User: What surface of the target, a STAS domain-containing protein from Kitasatospora, does this nanobody cover?

Target: MSAPSEFPRRSTRPGAPLLRVTSTTIPGSAAIIHVHGDVDQDTRRALDEALAEAIVDRPPLLVVDLAGLGFCYSVCLNTLLSARRDANAAGTRMALAAVTPQALRVLKLTETDRLFTLHDSVHAALDGESDRPTG

Starting nanobody: QVQLQESGGGLVQAGGSLRLSCAASGSISNILLTGWYRQAPGKEREFVAAISSSGSTDYADSVKGRFTISRDNAKNTVYLQMNSLKPEDTAVYYCAVITYGIEIQDYWGQGTQVTVSS

The predicted pose of the binder on its target:
């Protein structure tokens, strides 16, 4: 039995990174993780590490900026759900900002959108979540 | 594990119709979402249509009103009925499923070619 599991990759460019993750810290207030590109099995480590690192200091809020996100499928969902569990355990509130139409579609159809707080932008997330008591 | 078998692709004249099938087997009780994606040469893969386990559907704007996704639970098969086909619909069409469990996983078919001649 031959299992043709290989899927043609989106937007493949040899030699270029498929995912870039950067962070912004607002001390005492929020950690913001900016995601650019596709999250798959080969690229997810950068995002996993950035999210774990952001949660270490137990900020009141973690914002994941998805404006630059390419496709979001199983690996992307698992990464976000894992970060949600870790943030919850740390007492950190978590919000997703600027979810692209493709990622939002997957979240809604899998009914995982109800597990996340969603905002249209990083600014909206910072504004809307910073007014909440977090303890 | 989920295995997917697509069928129904082929050559058709503009304005014509095709029905694609995606038959799923294996550990299929945990499927959350079945979808169709397509990729034309030199272009990025794009979403076409999806149907959730609860029966909710969604479509790309470019295919709304022309394509219909449906599911036959007795056959564990998802269909994409493609009407009013245009040359711009020419692509390899891939079926994909998302499953739940300890982790969410996805599975993809090998793809089926759809060619729409003008």
């Amino acid at each position: 039995m031959s299992a043709p599991s290989e899927f043609p990759r989106r937007s493949t460019r040899p030699g270029a990174p498929l995912l870039r993750v950067t962070s912004t810290t607002i001390p005492g207030s929020a950690a913001i993780i900016h995601v650019h590109g596709d999250v798959d099995q080969d690229t997810r480590r950068a995002l996993d590490e950035a999210l774990a690192e952001a949660i270490v200091d137990r900020p009141p809020l973690l914002v994941v900026d998805l404006a630059g996100l390419g496709f979001c499928y199983s690996v992307c969902l698992n990464t976000l759900l894992s970060a949600r569990r870790d943030a919850n355990a740390a007492g950190t509130r978590m919000a997703l900002a600027a979810v692209t139409p493709q990622a939002l579609r997957v979240l809604k159809l899998t009914e995982t959108d109800r597990l996340f707080t969603l905002h249209d932008s990083v600014h909206a997330a910072l504004d809307g979540e910073s007014d909440r008591p977090t303890g | 594990q989920v295995q997917l078998q697509e069928s129904g692709g082929g050559l058709v004249q503009a304005g014509g119709s095709l029905r694609l099938s995606c038959a799923a087997s294996g550990s299929i009780s945990n499927i959350l979402l079945t979808g169709w994606y397509r990729q034309a040469p030199g272009k990025e893969r794009e979403f076409v249509a999806a149907i959730s386990s609860s029966g909710s559907t969604d479509y790309a704007d470019s295919v709304k009103g022309r394509f219909t996704i449906s599911r036959d639970n007795a056959k564990n098969t998802v269909y994409l009925q493609m009407n009013s086909l245009k040359p711009e619909d020419t692509a390899v069409y891939y079926c994909a499923v998302i499953t739940y469990g300890i982790e969410i996983q996805d599975y993809w078919g090998q793809g089926t070619q759809v060619t729409v001649s003008s």

Advisor: It covers a largely helical patch around target S74, N78, R105 and L109, the adjoining loop with F71 and Y73, and part of the N-terminal stretch around F7. Numbering runs sequentially along each chain, without an antibody scheme. Every structure and binding effect here is a computed prediction, not a measurement.

User: Categorise the binder mutation I98L: affinity-enhancing, affinity-reducing or affinity-neutral.

Advisor: Affinity-enhancing, by prediction. In CDR3, isoleucine lies against target Y73 and T110, whereas leucine meets Y73 and S74. Some contacts elsewhere disappear, so the gain has no obvious source, though leucine's different branching may fit better. This mutant becomes the current lead.

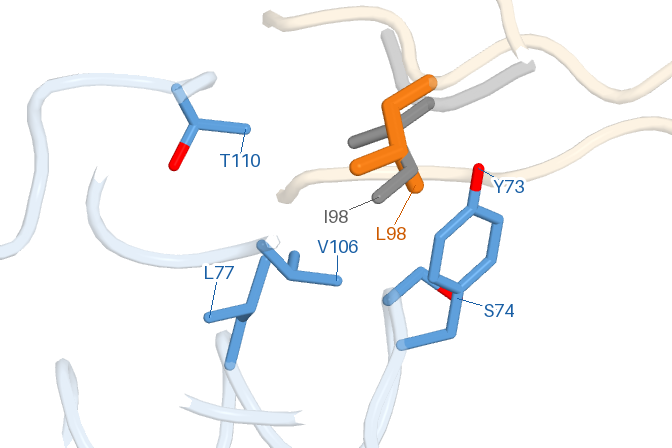
I98L near target Y73, S74 and T110, with the old side chain gray, the new one orange and target residues blue. Each close-up shows one of several predicted models, with close polar atoms joined by dashes; the text counts only contacts that most of the models share.

User: What verdict would you give S52I+I104K?

Advisor: Very unfavourable; predicted binding drops sharply, and no reliable pose emerges. In the current lead, S52 in CDR2 grazes target L109, while I104 in CDR3 rests on target S74 and L77. Lysine's charge may suit that partly greasy spot poorly, but either mutation could be responsible. Neither is kept.

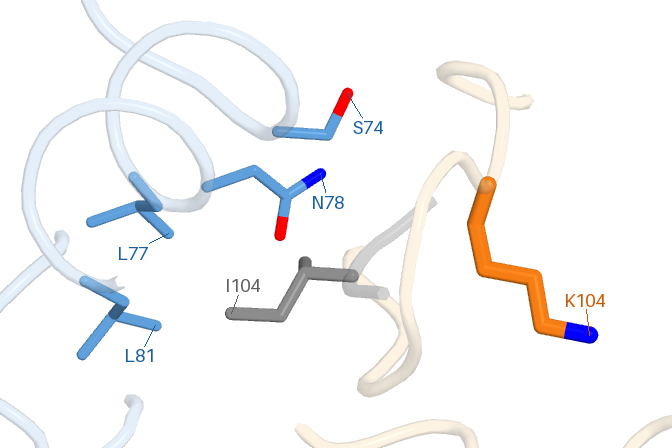
I104K laid onto the earlier pose, with target S74, L77, N78 and L81.

User: Consider S56I. Does it raise, lower or preserve binding?

Advisor: Preserves it, in the model. This CDR2 serine only brushes target L109, and isoleucine settles against it. The added hydrophobic contact brings no clear benefit, so the current lead keeps serine.

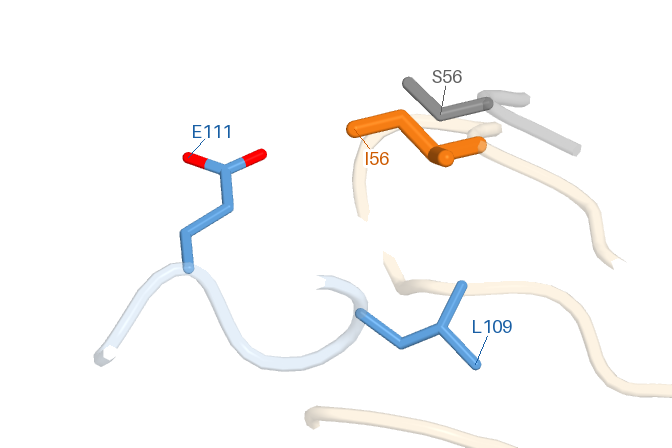
S56I beside target L109 and E111.

User: How would binding shift if the binder took on I104R+Y107G?

Advisor: It is predicted to weaken. Binder I104 gives up its contacts with target S74 and L77 and its backbone hydrogen bond to N78. In a shifted pose, the arginine sits near target R44, which suggests charge repulsion. CDR3 position 107 has no lasting target contact either way, although glycine could loosen the loop. The current lead stands.

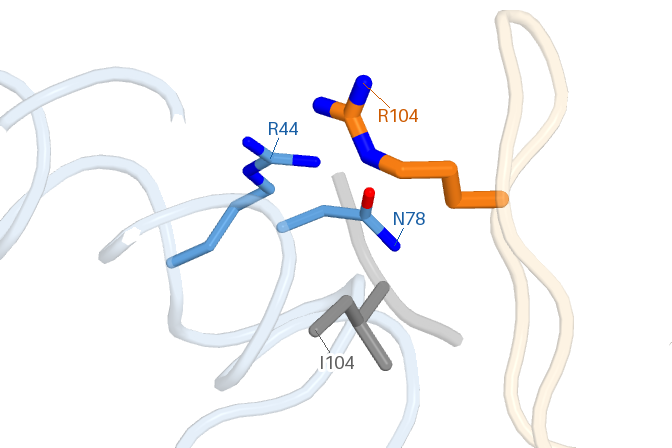
I104R near target R44 and N78, with the old binder laid onto the new pose.

User: Does D58N+L98I disrupt association with the target?

Advisor: Yes, severe disruption is predicted, and the binder cannot be placed with confidence. D58 in CDR2 forms a salt bridge with target R105 and touches L109; neutral asparagine cannot supply that charge pairing. Since L98I merely restores the starting residue, the missing charge probably explains much of the drop. Both mutations are discarded.

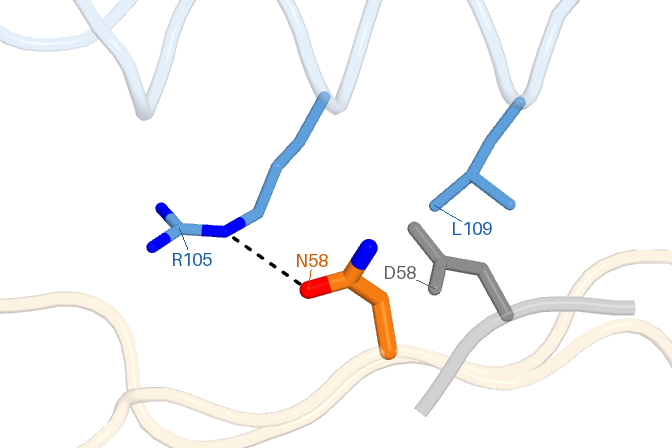
D58N beside target R105 and L109.

User: Would one anticipate D58S+L98F to bind less well than the current lead?

Advisor: Yes, far weaker binding is expected, with no dependable pose to inspect. Serine also removes the charge facing target R105, while phenylalanine may crowd the space beside target Y73 and S74. Their effects cannot be separated, and the current lead still carries only I98L.

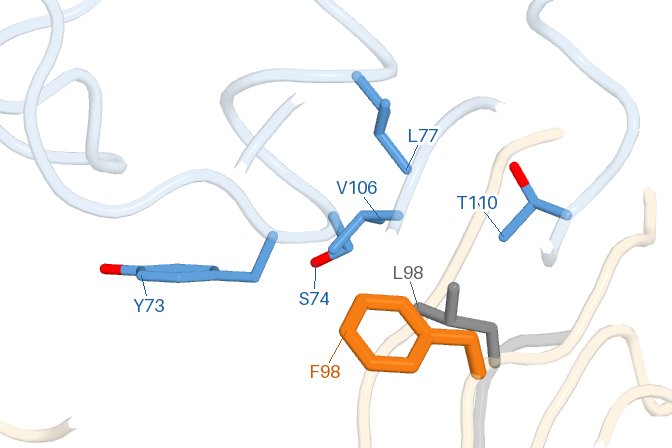
L98F among target Y73, S74, L77, V106 and T110.

User: Which affinity category fits S56L+I104Y?

Advisor: Affinity-enhancing, as modelled. Leucine reaches target L109 and E111, where serine hardly made contact. The pose shifts, and tyrosine trades isoleucine's site for contacts with target R44, V75 and N78, including a hydrogen bond to R44. Binder S54 also gains a hydrogen bond to target E111. Larger uncharged side chains may cover this surface better, but neither mutation earns the credit alone. Both enter the current lead.

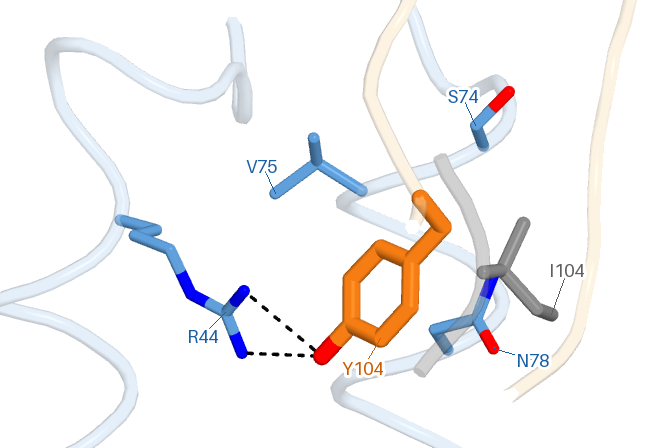
I104Y near target R44, S74, V75 and N78, with the old binder laid onto the new pose.

User: What is your verdict on T57I+Q105S?

Advisor: Favourable; computed binding goes up. CDR2 position 57 skims target L109 before and after. In CDR3, Q105 has a backbone hydrogen bond to target S74, which serine scarcely reaches, and binder Y37 stops resting against target Y73. These contacts do not explain the improvement. The mutant becomes the current lead.

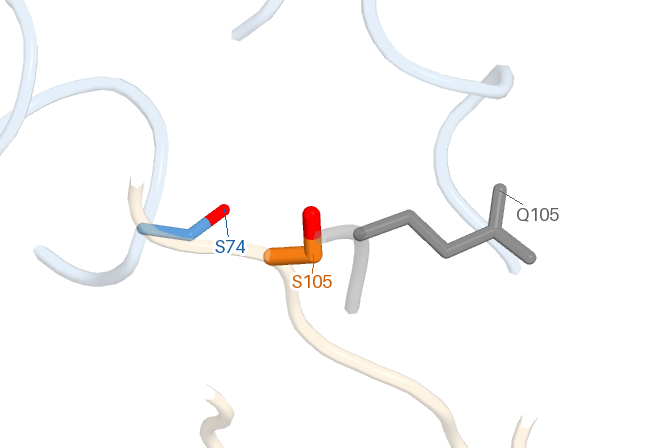
Q105S beside target S74, with the old binder laid onto the new pose.

User: Does L56R+D106F raise, lower or preserve binding?

Advisor: Lowers it greatly, according to the prediction, which gives no trustworthy pose. D106 in CDR3 lies against target Y73 and hydrogen-bonds to both the side chain and backbone of S74. A phenyl ring cannot replace those bonds, and arginine puts a charge where L56 meets target L109 and E111. Either could hurt, and neither is retained.

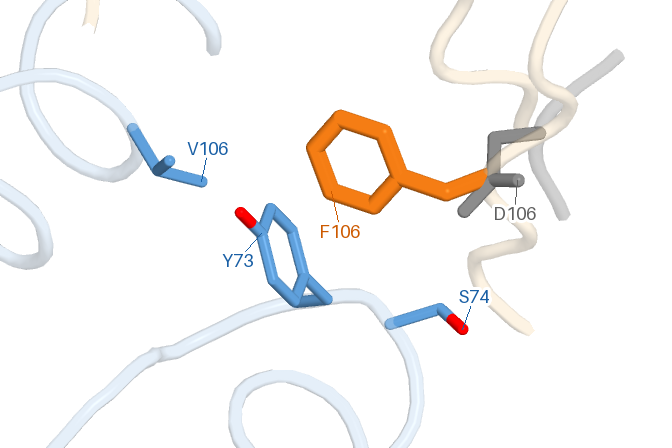
D106F near target Y73, S74 and V106.

User: How would binding shift with D106L alone?

Advisor: It is expected to weaken. Leucine still touches target Y73 and makes a backbone hydrogen bond to S74, but aspartate's side-chain bonds are gone. The pose moves, and binder L98 and W108 lose target Y73, although binder Y37 gains it. This suggests that the polar grip on S74 helps position the binder. D106 stays.

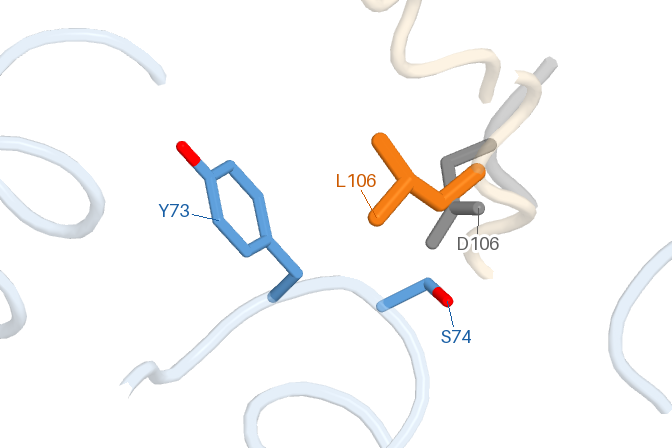
D106L beside target Y73 and S74.

User: Does S52G disrupt association?

Advisor: Yes, modelled association weakens. Serine and glycine both make only glancing contact with target L109, and binder L33 even gains contact with target Y73. The contacts leave the loss unexplained; glycine may make CDR2 too flexible. The current lead keeps S52.

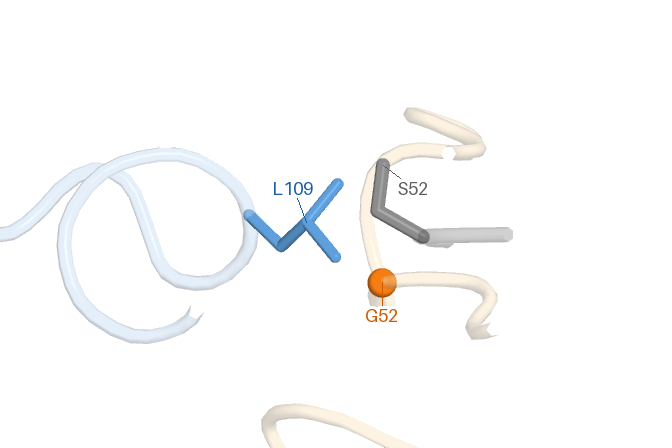
S52G beside target L109.

User: Would you expect S52I+L98F to bind less well than the current lead?

Advisor: Yes, much weaker binding is predicted, without a credible pose. Both mutations add bulk, one near target L109 and the other where L98 fits against target Y73 and S74. Each appears in another badly weakened mutant, but neither is tested alone, so crowding remains a guess. Both are dropped.

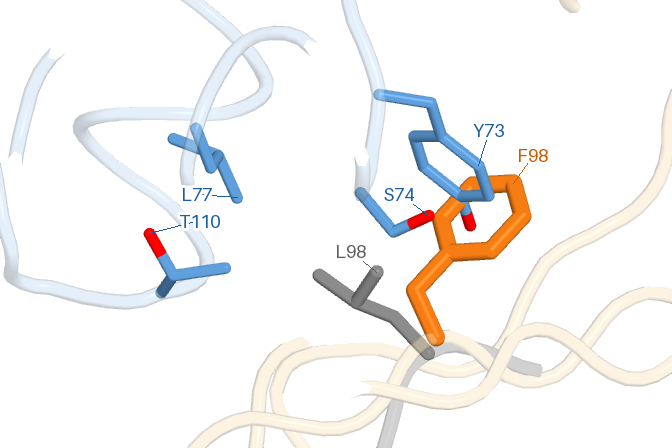
L98F laid onto the earlier pose, with target Y73, S74, L77 and T110.

User: Categorise Y104H+S105T for affinity.

Advisor: Affinity-reducing, by prediction. In the current lead as now modelled, Y104 lies against target S74, L77, L81 and T112, with a backbone hydrogen bond to N78. Histidine holds no stable contact in the altered pose, and threonine only brushes target Q41, S74 and V75. A smaller, more polar ring may suit the leucine-lined patch poorly, though S105T could contribute. The current lead is unchanged.

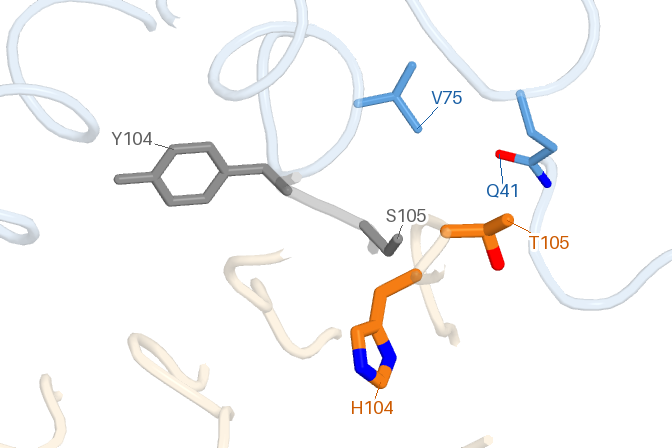
Y104H+S105T near target Q41 and V75, with the old binder laid onto the new pose.

User: What verdict does Y104R get?

Advisor: Unfavourable; predicted binding goes down. Tyrosine's contacts vanish, the pose shifts, and arginine again ends up near target R44. New backbone hydrogen bonds from binder T99 to target S74 and N78 apparently cannot compensate. Here the mutation acts alone, supporting lost hydrophobic contact and like-charge repulsion as explanations. It is not kept.

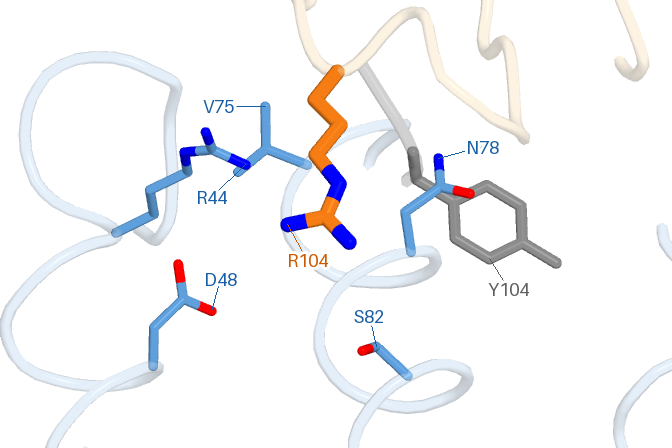
Y104R near target R44, D48, V75 and N78, with the old binder laid onto the new pose.

User: Consider A96S+Y104F. Is binding raised, lowered or preserved?

Advisor: Raised, in the model. At the base of CDR3, alanine hardly reaches target Y73, whereas serine contacts it and adds a hydrogen bond. Phenylalanine keeps tyrosine's contacts and also lies against target N78 and T110, perhaps because the ring settles more snugly without its hydroxyl. Either or both may help, and this mutant becomes the current lead.

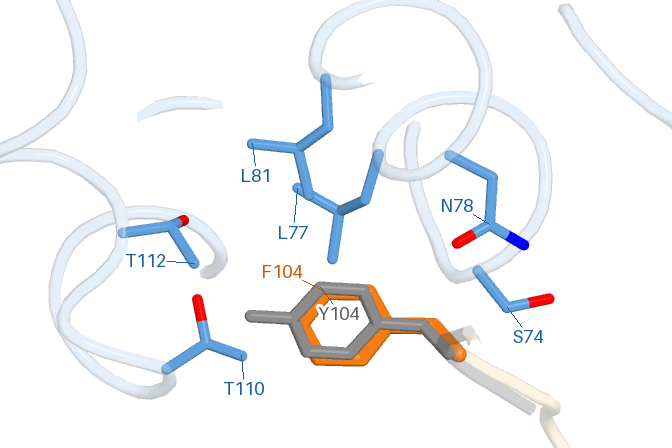
Y104F among target S74, L77, N78, L81, T110 and T112.

User: How would binding respond to S96A+D106Q?

Advisor: The prediction is that it weakens. Alanine still touches target Y73 but loses the hydrogen bond. Glutamine preserves the bonds to target S74 and adds one to the backbone of target S5. The cost could come from the missing hydroxyl or from glutamine's greater length and lack of charge. S96 and D106 remain.

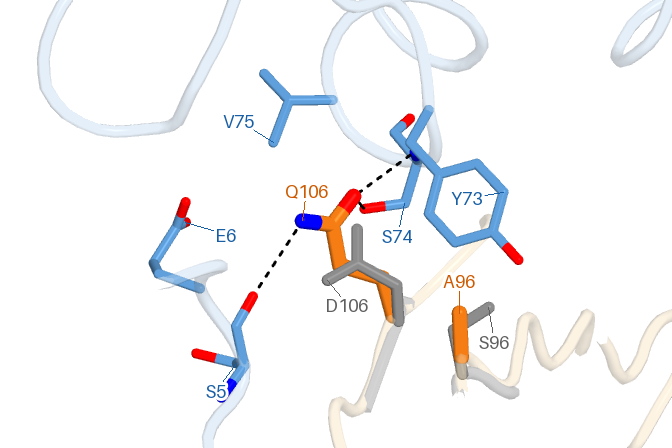
S96A+D106Q near target S5, Y73 and S74.

User: Does L33D+V97I disrupt association?

Advisor: Yes, computed association is much weaker. L33 in CDR1 rests on target L109. Aspartate keeps that contact and adds a hydrogen bond to target Y73 and a salt bridge with R105, but the pose shifts. Binder R45, F47 and S54 lose target F7, R105 and E111 respectively, and binder E44 approaches the like-charged target D38. Burying a charge may cost more than the new bonds repay. V97I in CDR3 loses a faint contact with target Y73 and could also contribute. Neither is kept.

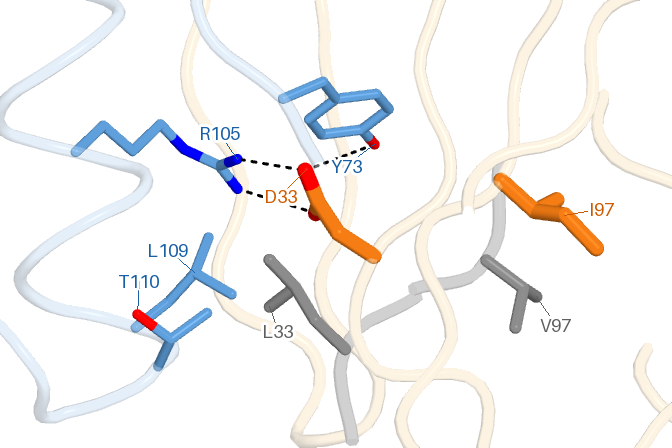
L33D+V97I near target Y73, R105, L109 and T110.

User: Which design is best overall?

Advisor: The one carrying S56L+T57I+A96S+I98L+I104F+Q105S. Its predicted binding is far better than that of the starting nanobody, and its interface is modelled with confidence.

Final sequence: QVQLQESGGGLVQAGGSLRLSCAASGSISNILLTGWYRQAPGKEREFVAAISSSGLIDYADSVKGRFTISRDNAKNTVYLQMNSLKPEDTAVYYCSVLTYGIEFSDYWGQGTQVTVSS

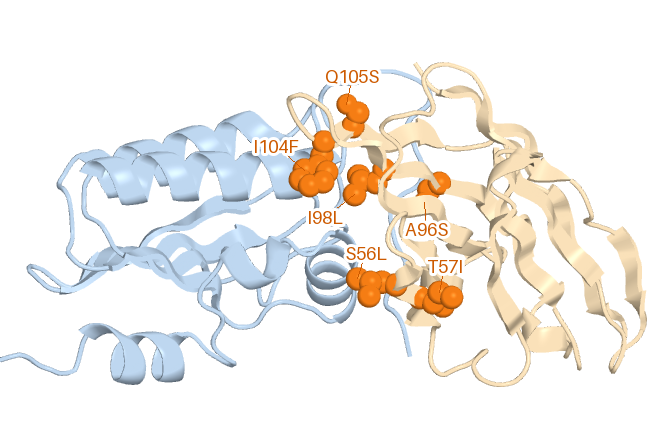
The whole final complex, with the target pale blue, the binder pale orange and side chains that differ from the start as orange spheres.

User: What does this target want from a binder?

Advisor: The predictions favour a CDR3 that combines hydrophobic fit with well-placed hydrogen bonds. That means a large uncharged ring at binder position 104 against target L77 and L81, leucine at 98 beside target Y73, and aspartate at 106 gripping target S74. Serine at 96 adds a bond to target Y73, although its benefit is seen only together with F104.

Around target R105 and L109, they favour an acidic residue at binder 58, leucine at 33 and 56, and serine at 52, with the evidence for the first three coming from paired mutations. Binder framework residues R45, Y94 and W108 complete the interface over target F7, F71 and Y73.

They argue against positive charge at binder 104, a hydrophobic replacement at 106, glycine at 52 and removing the charge at 58. H104, F98, I52 and D33 also look risky in the binder, though each appears only alongside another mutation.